The target was a carbohydrate binding X2 domain-containing protein from Bacillota.

Target sequence: MRINKKILLTVSPETATFDLNTDGDSYADVVLTVAVSNGTVTIGDIYNGETKLTKVAHYTETGGKVTLLKAYLETLTEADYTIKIETSQGNVTAIVKVVDTTEEV

Starting nanobody, numbered sequentially along the chain: EVQLVESGGGLVQTGDSLRLSCAASGSTSGIEIMAWFRQAPGKQRELVARVSIRGTTDYADFAKVRFTISRDTAKQTVYLQMSSLRPEDTAVYYCAVARLDEDYWGQGTQVTVSS

All structures and binding effects here are predictions, not measurements, and may be mistaken.

## Step 1: D103→E

The binder's D103, in CDR3, lay against target T54 and V56, hydrogen bonding to T54 and the backbone of K55 and V56. Lengthening it to glutamate was predicted to weaken binding, and the starting design remained the incumbent. The variant could not be placed reliably; perhaps, in this background, the longer reach upset those bonds.

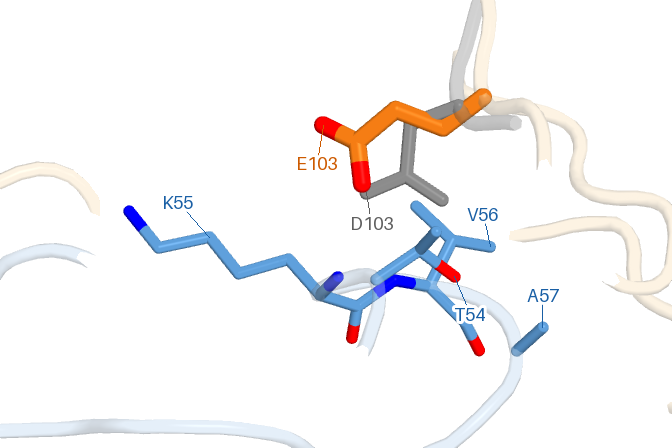
D103→E overlaid on the incumbent's pose near target T54, K55 and V56, with the old side chain gray, the new orange and the target blue. Each close-up shows one of several predicted models, with close polar atoms joined by dashes; only those that persist from model to model count as bonds in the text.

## Step 2: I33→A, A98→S, D101→Y

The binder's I33, in CDR1, contacted target V56. In CDR3, A98 met target V56 and A57, and D101 hydrogen bonded to target H58. The combination was computed to be strongly favorable and became the incumbent.

A33 reached both V56 and A57, S98 added a hydrogen bond to target T54, and Y101 rested against target T51, H58 and Y72. Elsewhere, binder E32 and R50 gained hydrogen bonds to target H58 and T60, respectively, and binder A96 met V56. Smaller bulk at 33, a new hydroxyl and a broad aromatic ring could each have helped.

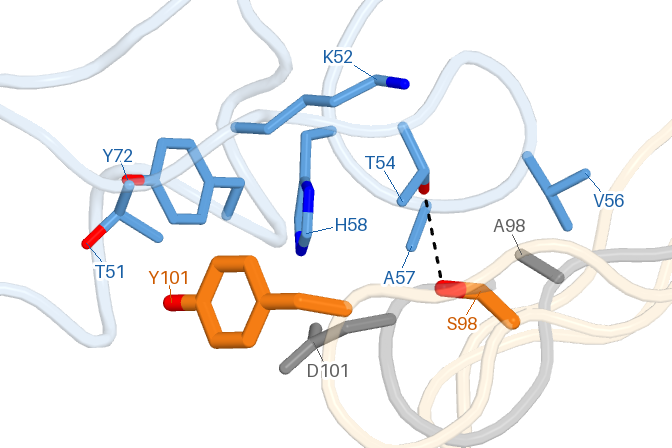
D101→Y and A98→S with target T51, T54, H58 and Y72.

## Step 3: S52→T, S98→A, Y101→T

The binder's S52, in CDR2, grazed target A71, while S98 and Y101 held their newly gained contacts. The calculation disfavored this set, so it was dropped. T52 still only grazed A71, A98 could not hydrogen bond to target T54, and T101 merely brushed the target loop. Binder R50 gained contact with target V56 but lost its bond to T60. Removing the hydroxyl, the ring or both probably explained the decline.

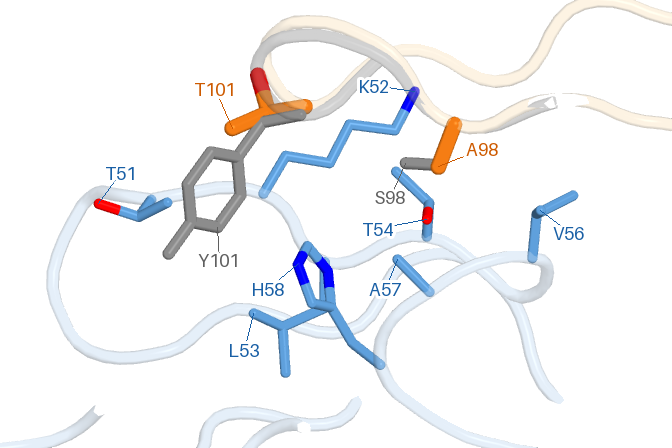
Y101→T and S98→A with target T51, T54 and H58.

## Step 4: R50→W, D58→S, D103→T

The binder's R50, in CDR2, contacted target L69 and hydrogen bonded to T60 and the backbone of K55 and V56. Binder D58 skimmed target T60 and L69, and D103 bonded to target T54 and the K55 backbone. The predicted effect was strongly negative, and the incumbent stayed. No dependable complex emerged. Tryptophan probably could not reproduce arginine's spread of hydrogen bonds, although the other mutations may have contributed.

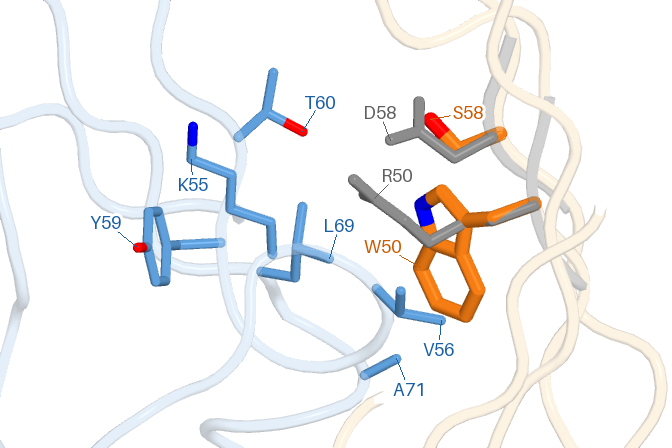
R50→W and D58→S overlaid on the incumbent's pose near target K55, V56, T60 and L69.

## Step 5: R50→G, A96→K, E102→Y

Alongside R50 and its hydrogen bonds, this step changed A96, which sat against target V56, and E102, at the edge of target T54. The variant was predicted to bind much more weakly and was discarded. Its placement was uncertain. Glycine removed the arginine side chain altogether, and lysine may have been too large and polar beside a valine.

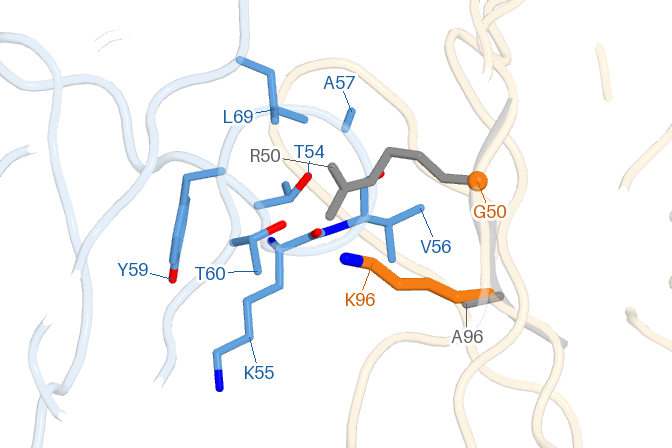
R50→G and A96→K overlaid on the incumbent's pose near target K55, V56 and T60.

## Step 6: D58→E, V97→I, S98→W

The binder's D58 and V97 made only marginal contacts, the latter with target V56, whereas S98 bonded to target T54 and adjoined V56 and A57. The calculation strongly disfavored the trio, leaving the incumbent in place. Without a trustworthy complex the cause was unclear, but tryptophan at a snug serine site was the likeliest suspect.

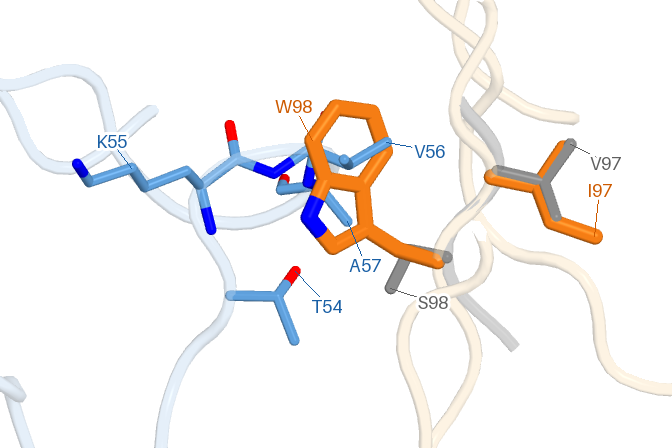
S98→W and V97→I overlaid on the incumbent's pose near target T54, V56 and A57.

## Step 7: E32→D, A33→R, R50→Q

The binder's E32 hydrogen bonded to target H58, A33 lay against target V56 and A57, and R50 linked the target's loop backbone to T60. These mutations were computed to be very unfavorable and were not kept. No convincing binding arrangement was found. Shortening two hydrogen-bonding side chains and putting a large charged one against a nonpolar patch were all plausible causes.

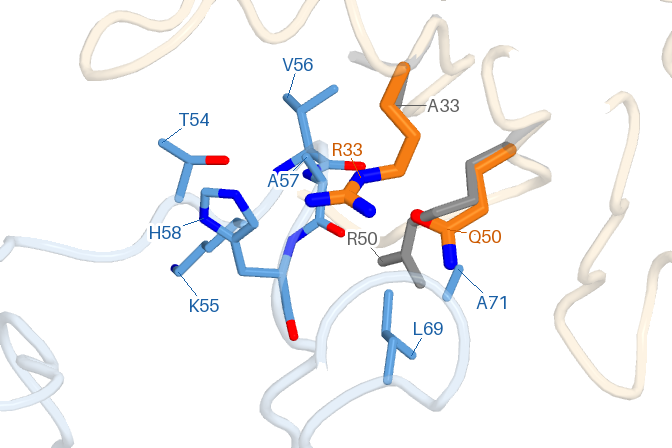
R50→Q and A33→R overlaid on the incumbent's pose near target K55, V56, A57 and L69.

## Step 8: D58→Y, Y101→M, E102→T

The binder's D58 and E102 were peripheral, while Y101 covered target T51, H58 and Y72. Binding was predicted to weaken sharply, so the incumbent stood. The variant's position on the target was unresolved. Flexible methionine may have been a poor substitute for a flat ring, though its effect was not isolated.

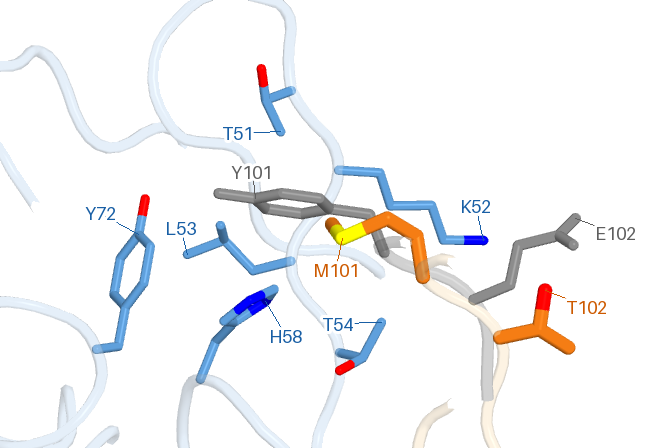
Y101→M and E102→T with target T51, T54, H58 and Y72.

## Step 9: A33→V

The binder's A33 contacted target V56 and A57 through a lone methyl group. For valine the predicted effect was negative, and alanine was retained. V33 met the same residues, but the hydrogen bonds from binder E32 to target H58 and binder R50 to target T60 disappeared. The starting design, with isoleucine here, had also lacked them, suggesting that branched bulk held the surfaces apart.

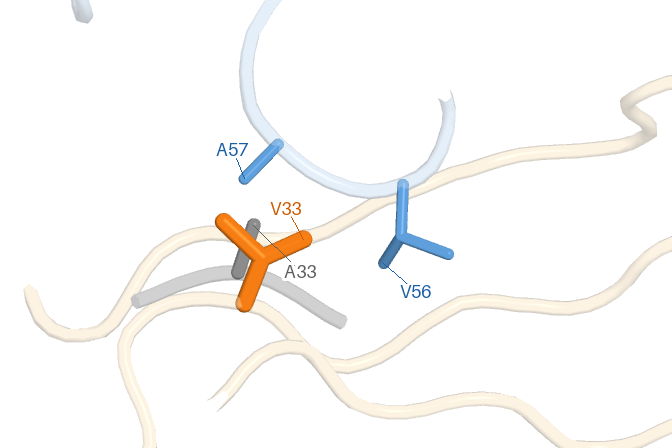
A33→V with target V56 and A57.

## Step 10: D103→E

The mutation from step 1 was now made in the incumbent, where D103 touched target T54 and V56 and bonded to T54 and the K55 backbone. It was predicted to strengthen binding and was carried forward.

E103 lost the hydrogen bond to T54 but kept the other contacts, and binder Y101 additionally reached target L53. The longer side chain may have let CDR3 settle differently. The same mutation thus had opposite predicted effects before and after the changes of step 2.

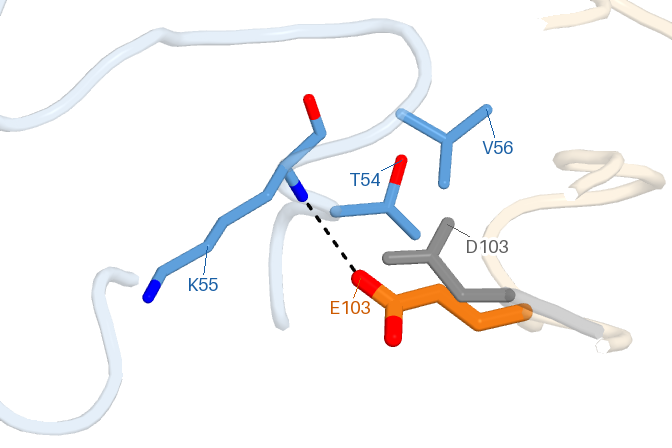
D103→E with target T54, K55 and V56.

## Step 11: S52→H, L100→R, E102→H

The binder's S52 and E102 only skimmed target A71 and T54, respectively, and L100 had no lasting target contact. This variant was favored by the calculation and became the incumbent. H52 made fuller contact with A71, on a target helix, while R100 stayed clear and H102 remained marginal. The imidazole ring may have filled a gap, but the contacts could not reveal what the other two mutations contributed.

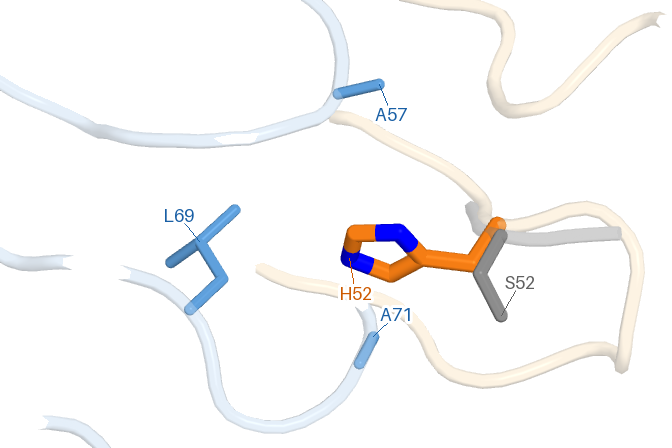
S52→H with target A57, L69 and A71.

## Step 12: A33→M, D58→V, A96→V

The binder's A33 and A96 both adjoined target V56, and D58 grazed target L69. The set was computed to be highly unfavorable and was abandoned. It gave no reliable complex. Enlarging both alanines probably crowded V56, even though the replacements were hydrophobic.

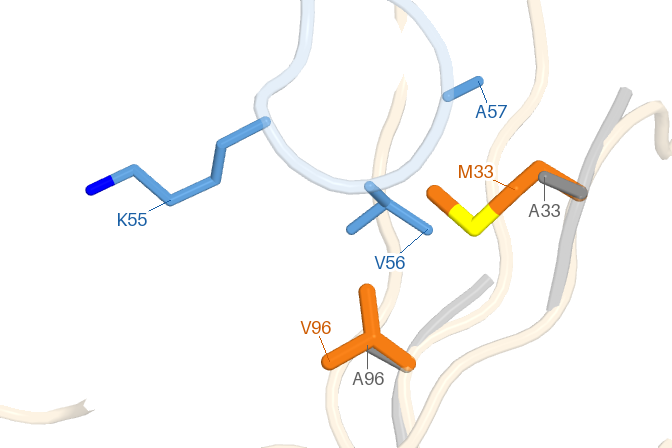
A33→M and A96→V overlaid on the incumbent's pose near target V56 and A57.

## Step 13: A96→G, S98→M, Y101→I

The binder's A96 touched target V56, S98 hydrogen bonded to target T54, and Y101 spanned target T51, L53, H58 and Y72. Much weaker binding was predicted, and the incumbent was unchanged. The variant could not be positioned with confidence. It had given up a methyl group, a hydrogen-bonding serine and an aromatic ring, any of which might have mattered.

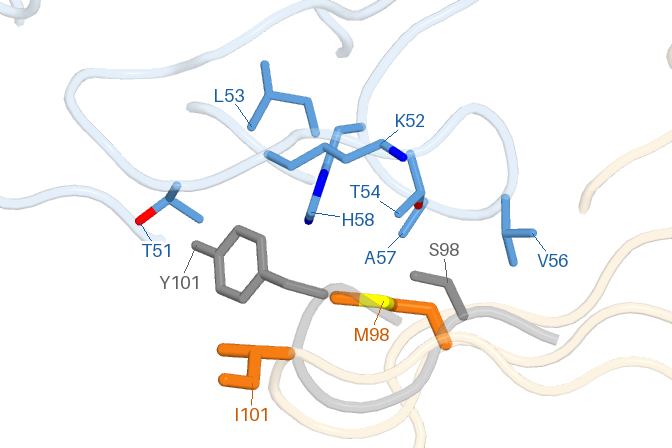
S98→M and Y101→I with target T51, L53, T54 and H58.

## Step 14: A33→K, R54→K, V97→I

The binder's A33 faced target V56 and A57, its R54 formed a salt bridge with target E74, and its V97 brushed target V56. The calculation came out heavily against these mutations, and none was kept. The binding geometry was left uncertain. Lysine preserved the charge at 54, so the bulky, charged K33 seemed the more likely problem.

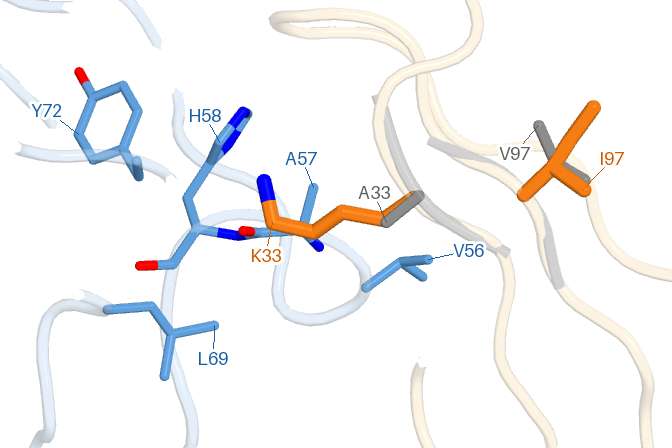
A33→K and V97→I overlaid on the incumbent's pose near target V56 and A57.

## Step 15: Y101→G, H102→E, E103→D

The binder's Y101 made its broad ring contact, H102 skimmed target T54, and E103 bonded to the backbone of target K55. The predicted effect was large and negative, so the incumbent remained.

D103 hydrogen bonded to target T54 and the K55 and V56 backbone, and E102 stayed marginal. However, G101 only grazed T54, and binder S98 lost its close packing there. The extra hydrogen bonds apparently could not offset the missing ring.

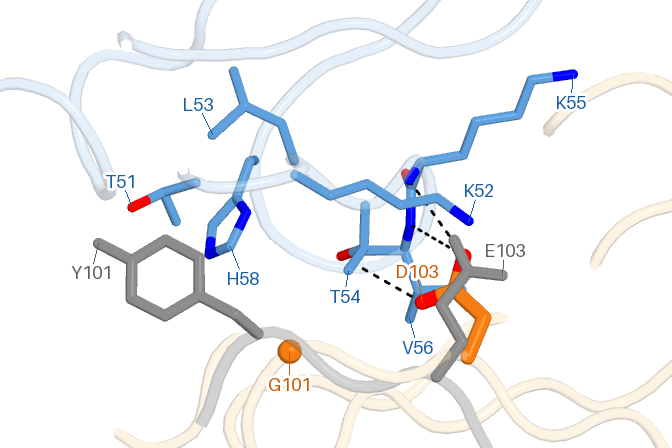
E103→D and Y101→G with target T51, T54, K55 and H58.

## Step 16: A33→V, Y101→G, H102→T

The binder's A33 sat against target V56 and A57, Y101 against target T51, L53, H58 and Y72, and H102 at the edge of target T54. The variant was predicted to bind far more weakly and was set aside. V33 and T102 touched the same residues as their predecessors, and binder W105 gained contact with V56, but G101 only brushed target K52 and T54. Losing the ring probably compounded the cost of valine seen in step 9.

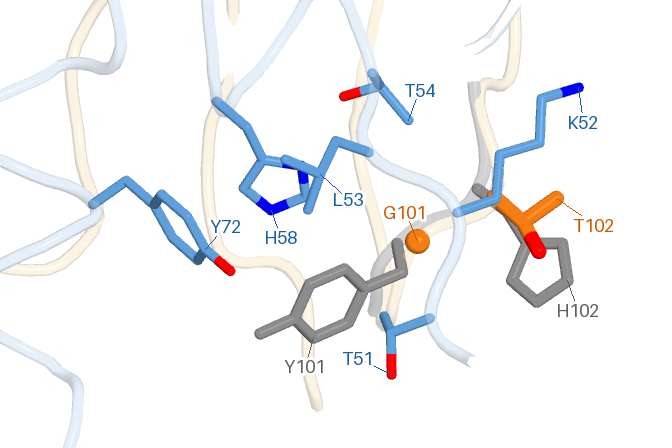
Y101→G and H102→T with target T51, L53, H58 and Y72.

## The resulting design

The best design was the incumbent from step 11, carrying I33→A, S52→H, A98→S, L100→R, D101→Y, E102→H and D103→E. It was predicted to bind much more tightly than the start, with a confidently modelled interface.

Final sequence: EVQLVESGGGLVQTGDSLRLSCAASGSTSGIEAMAWFRQAPGKQRELVARVHIRGTTDYADFAKVRFTISRDTAKQTVYLQMSSLRPEDTAVYYCAVSRRYHEYWGQGTQVTVSS

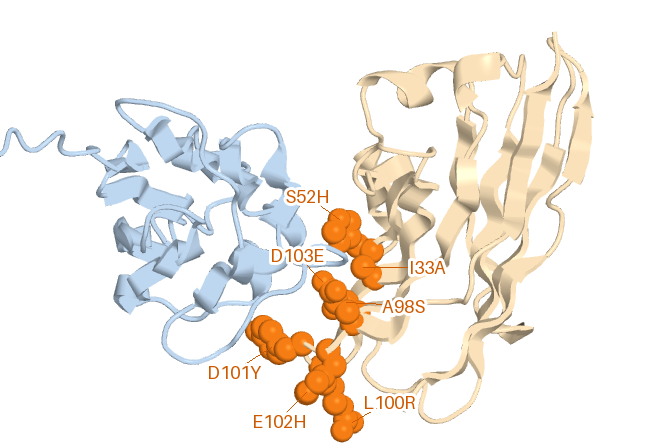
The final complex, with the target pale blue, the binder pale orange and the mutated side chains as orange spheres.

## What the predictions favored

The interface centered on the target loop from T51 to H58. Around target V56 and A57, the predictions favored small binder residues: alanine at 33 and 96, and serine at 98, which also bonded to target T54. Binder F37 lay against target K55 and V56.

Around this core, the favored design used tyrosine at 101 to cover target T51, L53, H58 and Y72, and arginine at 50 to bond to the target backbone and T60. Binder E32 bonded to target H58, and E103 to the K55 backbone, although glutamate at 103 was preferred only in the later background. At the target helix, binder H52 met A71 and R54 paired with E74.

The calculation disfavored every variant that enlarged binder A33, A96 or S98, or replaced R50 or Y101. Most of these carried several mutations, so the firmest single-position lessons were to avoid valine's extra bulk at 33 and to judge the acid at 103 in context.